Designing a nanobody against thioredoxin-like protein 4B

A lone arginine stood out in the chosen site on thioredoxin-like protein 4B, the only basic residue on a surface rich in carboxylates and hydrophobic side chains. It lay in a loop, between a phenylalanine and a threonine. The binder was a 121-residue nanobody. All structures and effects on binding described here were computed with a model, and none was measured.

Target sequence: MSYLLRGLETKLDIDAAITQTKDKVLVLRFGRTQDAVCMQMDDILAKCEIELGRMASIYTIDTDIDEVEIYCQYFDISLIPSTVFYFNGQHMKVDFRTPDHTKFVGAFYEKQDCIDLIEVSFDCMRSCIMGF

Starting nanobody: EVQLVESGGGTVQPGGSLRLSCEVSGTFSKIIHAGWDRQAPGKQRELVATIILHSITNYADSVKGRFAISRDKDKNTVYLEMNNLKPEDTAVYYCDVKVYQRRSGELIHSWGQGTQVTVSS

Predicted starting complex, target first:
């Protein structure tokens, strides 16, 4: 049994994760833990977090929880899984050659896709932040 | 900087097959996105296929089931396998890549010069 991802269940917990996660890529997976595609995504994310522990913090957010609905609306979550990325309180935008650069919709099927995305995100945001 | 060299174009009969290659060289750490666009004479440039990271692919409806995009991570090469070619596939095909350059911390988008594909009876 692989390491299980932690869940965020309240607006306050999500607020805290966004504001208090420092010098790591914050990964917020919106969906449902029992959904088959979400389970595929979560399996890959868990393996990535073990390998990349110092570069990323990864949480699940259950879209059926009323208290988190404001974030589902804010990120326009209509398909699951949908995953958003933050670094030091800043929402990361990544061009997946789709109209929506604010989130990744769907699952990873290879661990290396997830690792490369997180490593590039971590390196890029540190460089941009230090820009002197 | 980043150079793209496309190859594999040519003339084929309807129903034929071609494989396009795009070799990516220069100073960069990783290819983040790669893809192929095409432009027929008098028409707008259109997206054909993309590969994100290693395995996340998207295709234009007009080529689904006939075209396959892939990449060879070790050689930094992106391929487009084109099967069951039709006259309407005639176009100049352009490779594009977005690469991460660690030194600058930037993503750099580059385009190739294009390779002609002609499908004629």

Residues are numbered sequentially along each chain, without an antibody numbering scheme. Every edit was made in the nanobody, and each variant was compared with its parent, the best design up to that point.

1. The first variant was K30N/T50E/I52V. In CDR1, Lys30 formed salt bridges with target Asp116 and Glu119, while in CDR2, Thr50 lay against target Arg97 and Ile52 against target Phe96. The variant ranked far lower, and the model could not place it reliably. Removing the lysine's charge and shortening the isoleucine may both have cost it, although the edits could not be separated.

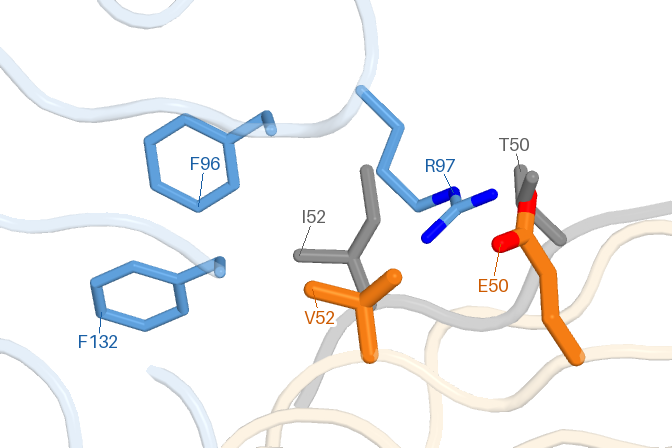
I52V and T50E near target Phe96, Arg97 and Phe132, with old side chains in gray, new ones in orange and target residues in blue. In every panel, a dashed line is a polar contact in that particular model; the text goes by what most predictions agree on, which may be fewer bonds.

2. I32V/I52N/L53F/K98Y touched all three CDRs. Ile32 rested on target Val120, Ile52 on target Phe96, and Leu53 on target Asp113 and Leu117, while Lys98 paired with target Asp95. The edits were predicted to impair binding severely, leaving no dependable model of the complex. A polar asparagine facing a phenyl ring was one plausible liability.

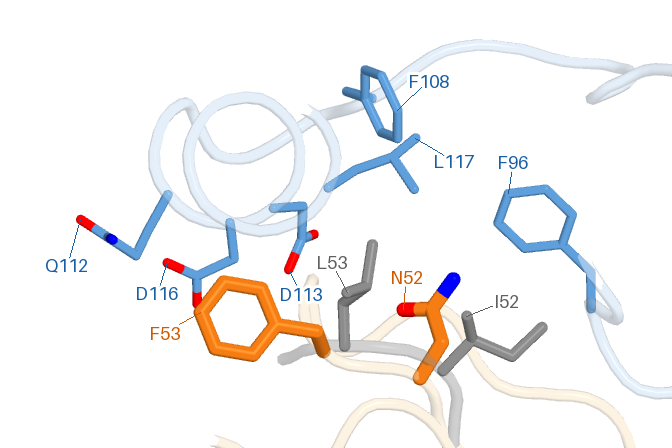
L53F and I52N laid onto the parent's pose, near target Phe96, Asp113 and Leu117.

3. K30A/L53S/S55Y replaced the salt-bridging Lys30, the Leu53 that covered target Leu117, and Ser55, which hydrogen-bonded to target Asp113 beside Glu110. The modelled interface deteriorated sharply, and the binding mode became uncertain. The variant had given up a charge and a hydrophobic side chain, and tyrosine may have been too bulky for the serine's place.

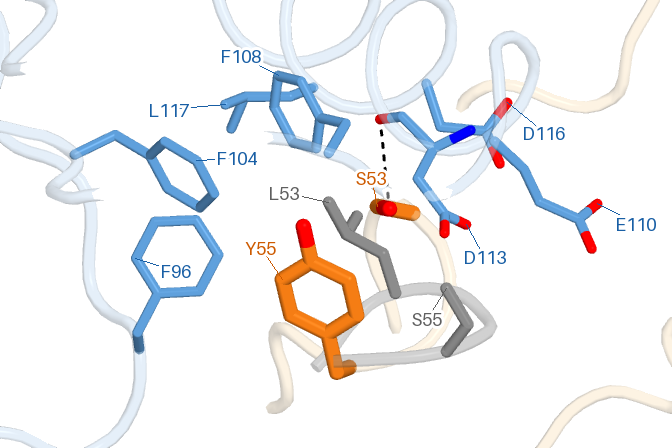
L53S and S55Y near target Glu110, Asp113 and Leu117.

4. H54A was tested alone. His54 of CDR2 lay against target Gln112 and Asp113, with a backbone hydrogen bond to Asp113 and a side-chain one to Asp116. The edit was predicted to be deleterious, and no trustworthy pose emerged. In this parent, the imidazole apparently helped hold the loop on the acidic helix.

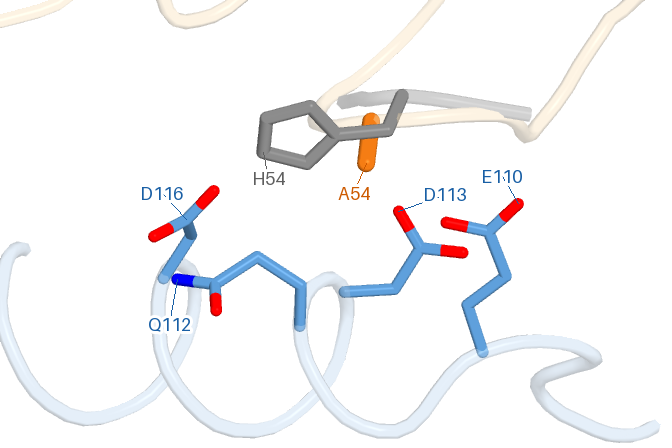
H54A near target Gln112, Asp113 and Asp116.

5. Next came I32N/S55V/Y100I/G105S. Ile32 contacted target Val120, and Ser55 bonded to target Asp113. In CDR3, Tyr100 covered target Val120, Asp123 and Cys124, and Gly105 grazed target Cys124 and Ser127. This variant ranked far below the parent and could not be positioned with confidence. Possible causes included the lost hydroxyl at 55 and poorer hydrophobic cover for Val120.

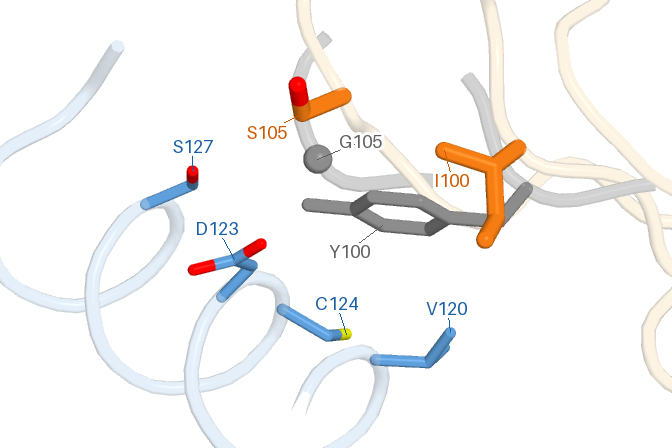
Y100I and G105S near target Val120, Asp123, Cys124 and Ser127.

6. K98R exchanged the CDR3 lysine paired with target Asp95 for another basic residue. The edit was predicted to be neutral, and the starting design remained the parent. The arginine lost the salt bridge and only brushed target Gly131 and Phe132, suggesting that this ion pair was not essential here.

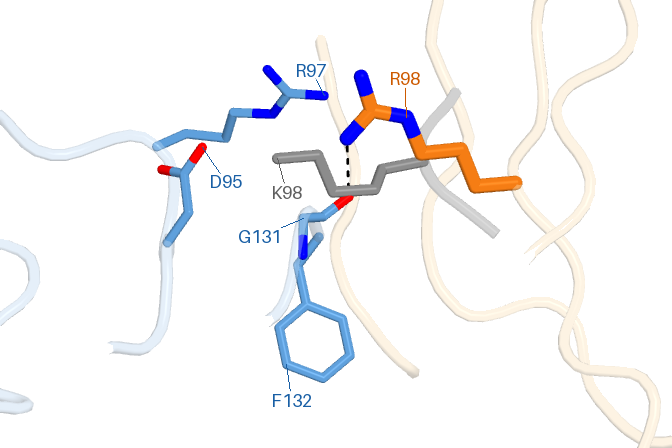
K98R near target Asp95, Arg97, Gly131 and Phe132.

7. In I32M/I56F/G105A, the old residues were Ile32 on target Val120, Ile56 of CDR2 on target Phe104 and Phe108, and Gly105 at the edge of target Cys124 and Ser127. The modelled interface improved, and this variant became the parent. Met32 kept the Val120 contact, Ala105 still skimmed Cys124, and Phe56 additionally reached target Phe96, Tyr109 and Asp113. Binder Leu53 also met target Phe96, although binder His33 left target Arg97. Fuller hydrophobic packing may have helped, but no single edit could be credited.

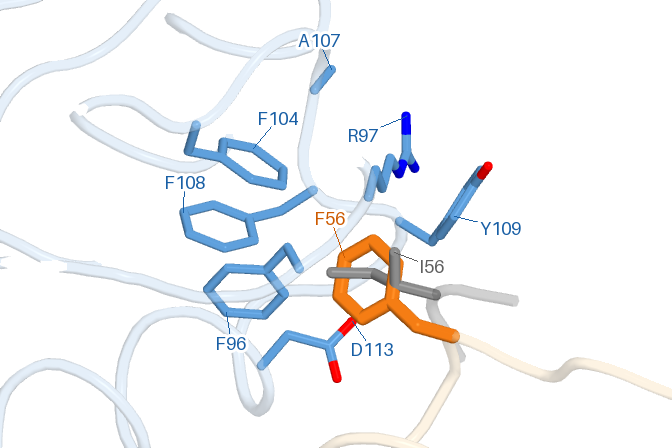
I56F among target Phe96, Phe104, Phe108, Tyr109 and Asp113.

8. L53R/F56L/Y100F altered Leu53, now on target Phe96 and Asp113, Phe56 in the target's aromatic cluster, and Tyr100, which lay on target Val120 and hydrogen-bonded to Asp123. The combination was predicted to impair binding. The nanobody shifted, and Arg53 formed a salt bridge with target Asp116, but Leu56 retained only target Phe104. Phe100 covered target Val120, Asp123 and Cys124, while binder His54 lost its packing on target Gln112 and Asp113. The new ion pair seemingly did not repay the packing lost around CDR2.

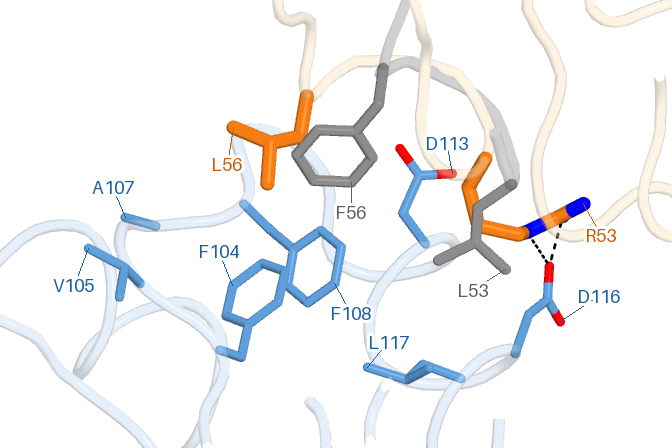
L53R and F56L near target Phe104, Phe108, Asp113, Asp116 and Leu117.

9. S55T/F56I/Y100F changed Ser55, which touched target Tyr109 and bonded to Asp113, along with the same Phe56 and Tyr100. It ranked about level with the parent and was not carried forward. Thr55 preserved the hydrogen bonds to Asp113, Ile56 contacted target Phe96, Phe104 and Phe108, and Phe100 gave up its bond to target Asp123 while reaching Cys124. Neither the ring at 56 nor the hydroxyl at 100 appeared indispensable.

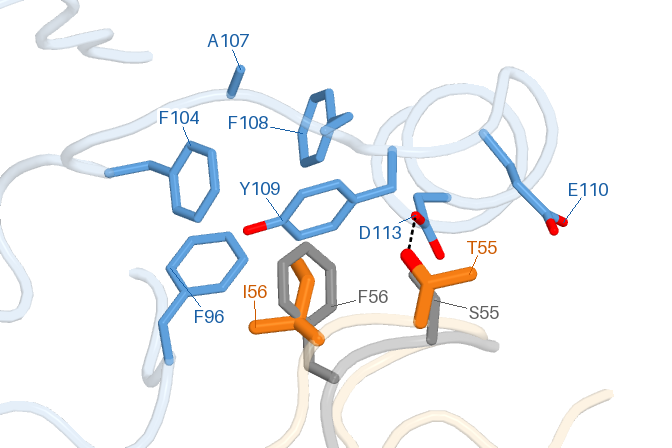
F56I and S55T near target Phe96, Phe104, Phe108, Glu110 and Asp113.

10. H54A/F56I/Y100F/R102K replaced His54, bonded to target Asp113 and Asp116, Phe56 in the aromatic cluster, Tyr100 over target Val120, and Arg102 of CDR3, paired with target Asp123. The set was predicted to improve binding and became the parent. Ala54 kept the backbone bond to Asp113, Ile56 sat on target Phe104 and Phe108, Phe100 on target Val120, Asp123 and Cys124, and Lys102 maintained the salt bridge. Binder His33 gained target Phe96 and Arg97, and framework Asp37 paired with that arginine, though binder Lys30 lost target Glu119. Closer engagement of Arg97 may explain the gain. Since H54A had ranked lower alone, its effect probably depended on the surrounding sequence.

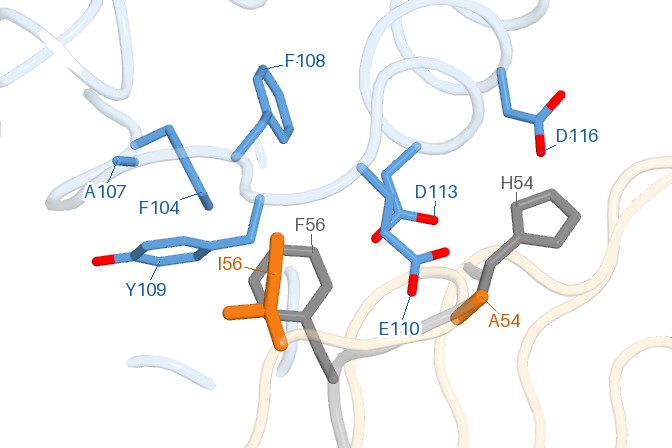
F56I and H54A near target Phe104, Phe108, Asp113 and Asp116.

11. S55T was then made on its own. Ser55 lay against target Glu110 and bonded to target Asp113 through its backbone and side chain. The edit was predicted to be beneficial and was retained. Thr55 made the same contacts, and binder Lys30 lost its touch on target Val120, so the contacts did not explain the gain. The branched side chain may have steadied the loop, although no net benefit had appeared with the accompanying edits in variant 9.

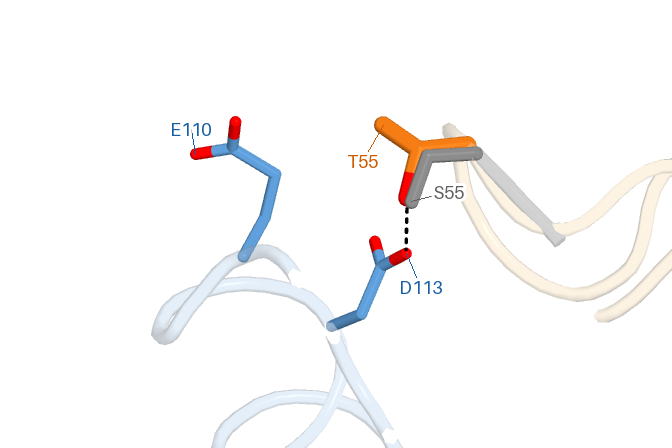
S55T beside target Glu110 and Asp113.

12. I52L/A54L/F100I/L107M put nonpolar residues in place of others. Ile52 contacted target Phe96, the Ala54 backbone bonded to target Asp113, Phe100 covered target Val120, Asp123 and Cys124, and Leu107 of CDR3 met target Phe132. The modelled interface deteriorated greatly, and no reliable complex was obtained. Hydrophobicity alone was apparently insufficient, and shape probably mattered too. As in variant 5, position 100 had lost its ring.

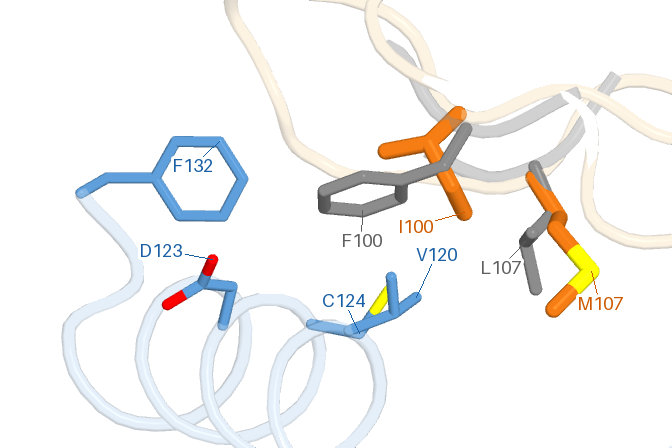
F100I and L107M near target Val120, Asp123, Cys124 and Phe132.

13. K30E/I52S/I56Q/H109K affected Lys30, again paired with target Asp116 and Glu119, Ile52 and Ile56 on the target's phenylalanines, and His109 of CDR3 against target Arg97. It ranked much lower, with its orientation on the target unresolved. Likely penalties were like charges facing each other at 30 and 109, and polar groups facing aromatic rings at 52 and 56.

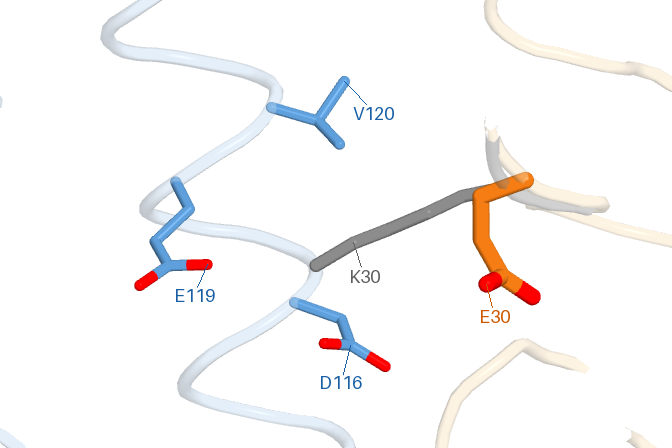
K30E laid onto the parent's pose, near target Asp116, Glu119 and Val120.

14. L53S/A54P/T55P/F100R rewrote the CDR2 stretch that bonded to target Asp113 and covered Leu117, and replaced Phe100 over target Val120, Asp123 and Cys124. The edits were predicted to be strongly deleterious, and the model found no convincing placement. Proline lacks an amide hydrogen, so the backbone bonds to Asp113 were probably forfeited. Arginine may also have suited Val120 poorly.

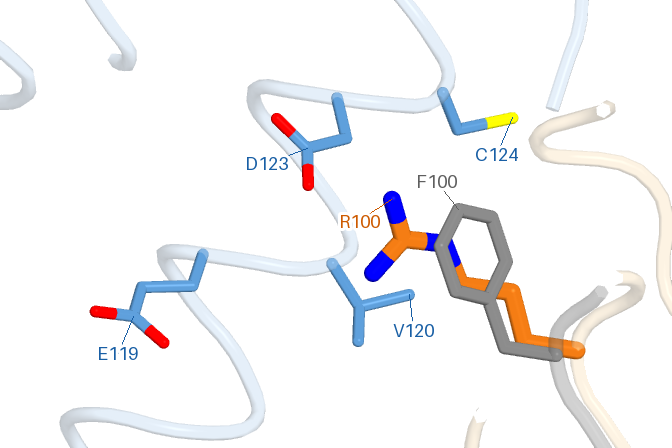
F100R laid onto the parent's pose, near target Glu119, Val120, Asp123 and Cys124.

15. H109D put a carboxylate where binder His109 lay against target Arg97. This single edit was predicted to impair binding. Asp109 made no persistent contact with the target, and the hydrogen bond to the backbone of target Asp95 passed from binder Lys98 to His33. The histidine's packing was presumably worth more than another acid near an arginine already paired with binder Asp37 and Asp96.

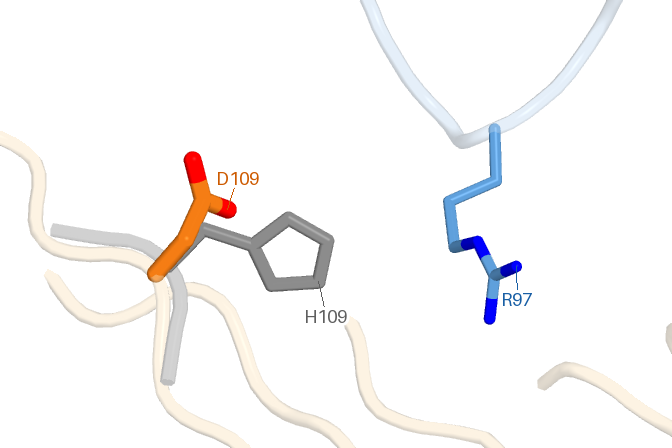
H109D beside target Arg97.

16. In I56V/D96L/L107F/H109F, the old Ile56 touched target Phe104 and Phe108, binder Asp96 and His109 engaged target Arg97, and Leu107 met target Phe132. The variant ranked far lower. Phe107 added target Val120 and Cys124, but Val56 lost target Phe108, Leu96 touched Arg97 without a salt bridge, and Phe109 had no lasting contact. Binder Lys98 also lost its ion pair, and framework Trp111 left the arginine. Dismantling the surroundings of Arg97 probably outweighed the added packing.

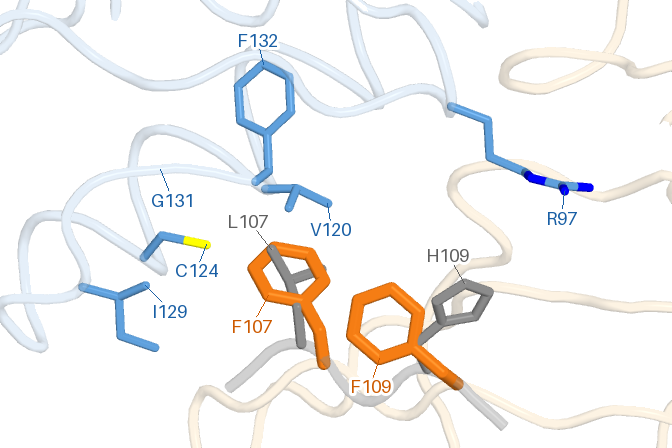
L107F and H109F near target Arg97, Val120, Cys124 and Phe132.

17. H33R/F100Y/S104T/I108Y changed His33 of CDR1, on target Phe96 and Arg97, and Phe100, on target Val120, Asp123 and Cys124. Binder Ser104 and Ile108 had no regular target contacts. The modelled interface deteriorated. Arg33 formed a salt bridge with target Asp95 but left Phe96 and brought its charge close to Arg97. Tyr100 regained the hydrogen bond to Asp123, while Thr104 and Tyr108 stayed clear of the target. Repulsion between the arginines was a plausible cause, though it was not isolated.

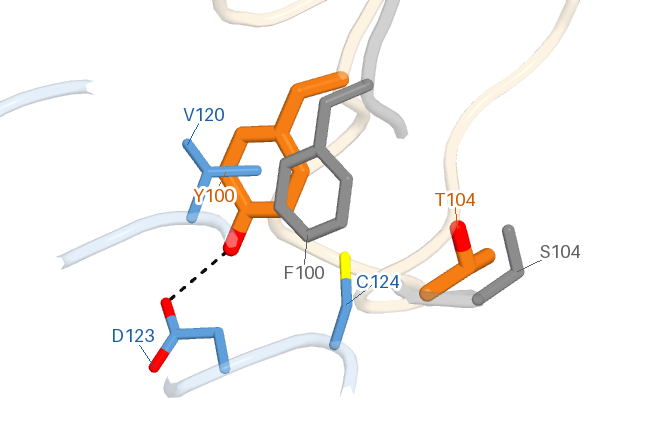
F100Y and S104T, with target Val120, Asp123 and Cys124.

The best design overall was variant 11, which carried I32M/H54A/S55T/Y100F/R102K/G105A, with position 56 back at isoleucine. It ranked far higher than the starting nanobody, and its interface was predicted with confidence.

Final nanobody: EVQLVESGGGTVQPGGSLRLSCEVSGTFSKIMHAGWDRQAPGKQRELVATIILATITNYADSVKGRFAISRDKDKNTVYLEMNNLKPEDTAVYYCDVKVFQKRSAELIHSWGQGTQVTVSS

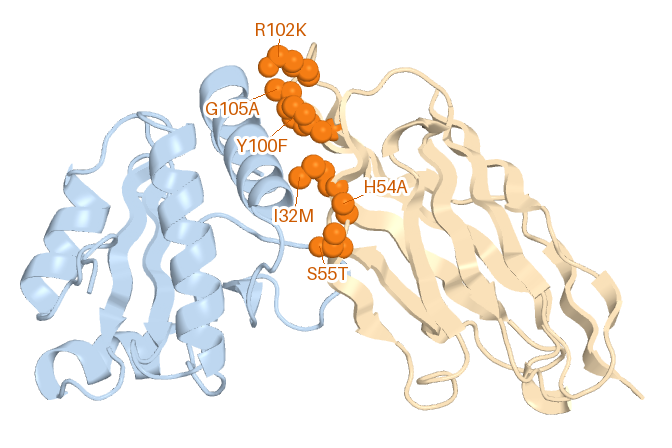
The final complex, with the target in pale blue, the nanobody in pale orange and side chains that differ from the start as orange spheres.

The predictions favored a binder that surrounded target Arg97, with acids at binder positions 37 and 96 and packing from binder His33, His109 and Trp111. For the target's Phe96, Phe104 and Phe108, they favored isoleucine at 52 and isoleucine or phenylalanine at 56. The helical surface at target Leu117, Val120 and Cys124 was best covered by binder Met32, Leu53 and an aromatic ring at 100. Target Asp113 was served by backbone hydrogen bonds from 54 and 55 and a small hydroxyl side chain at 55, preferably threonine in the final background. Basic residues at 30 and 102 complemented target Asp116, Glu119 and Asp123, while Lys98 met target Asp95 but could give way to arginine.

The predictions disfavored aspartate at 109 and, with less certainty because the edits came in groups, prolines at 54 and 55, polar residues on the hydrophobic patches, loss of the charge at 30 or the ring at 100, and positive charge next to target Arg97.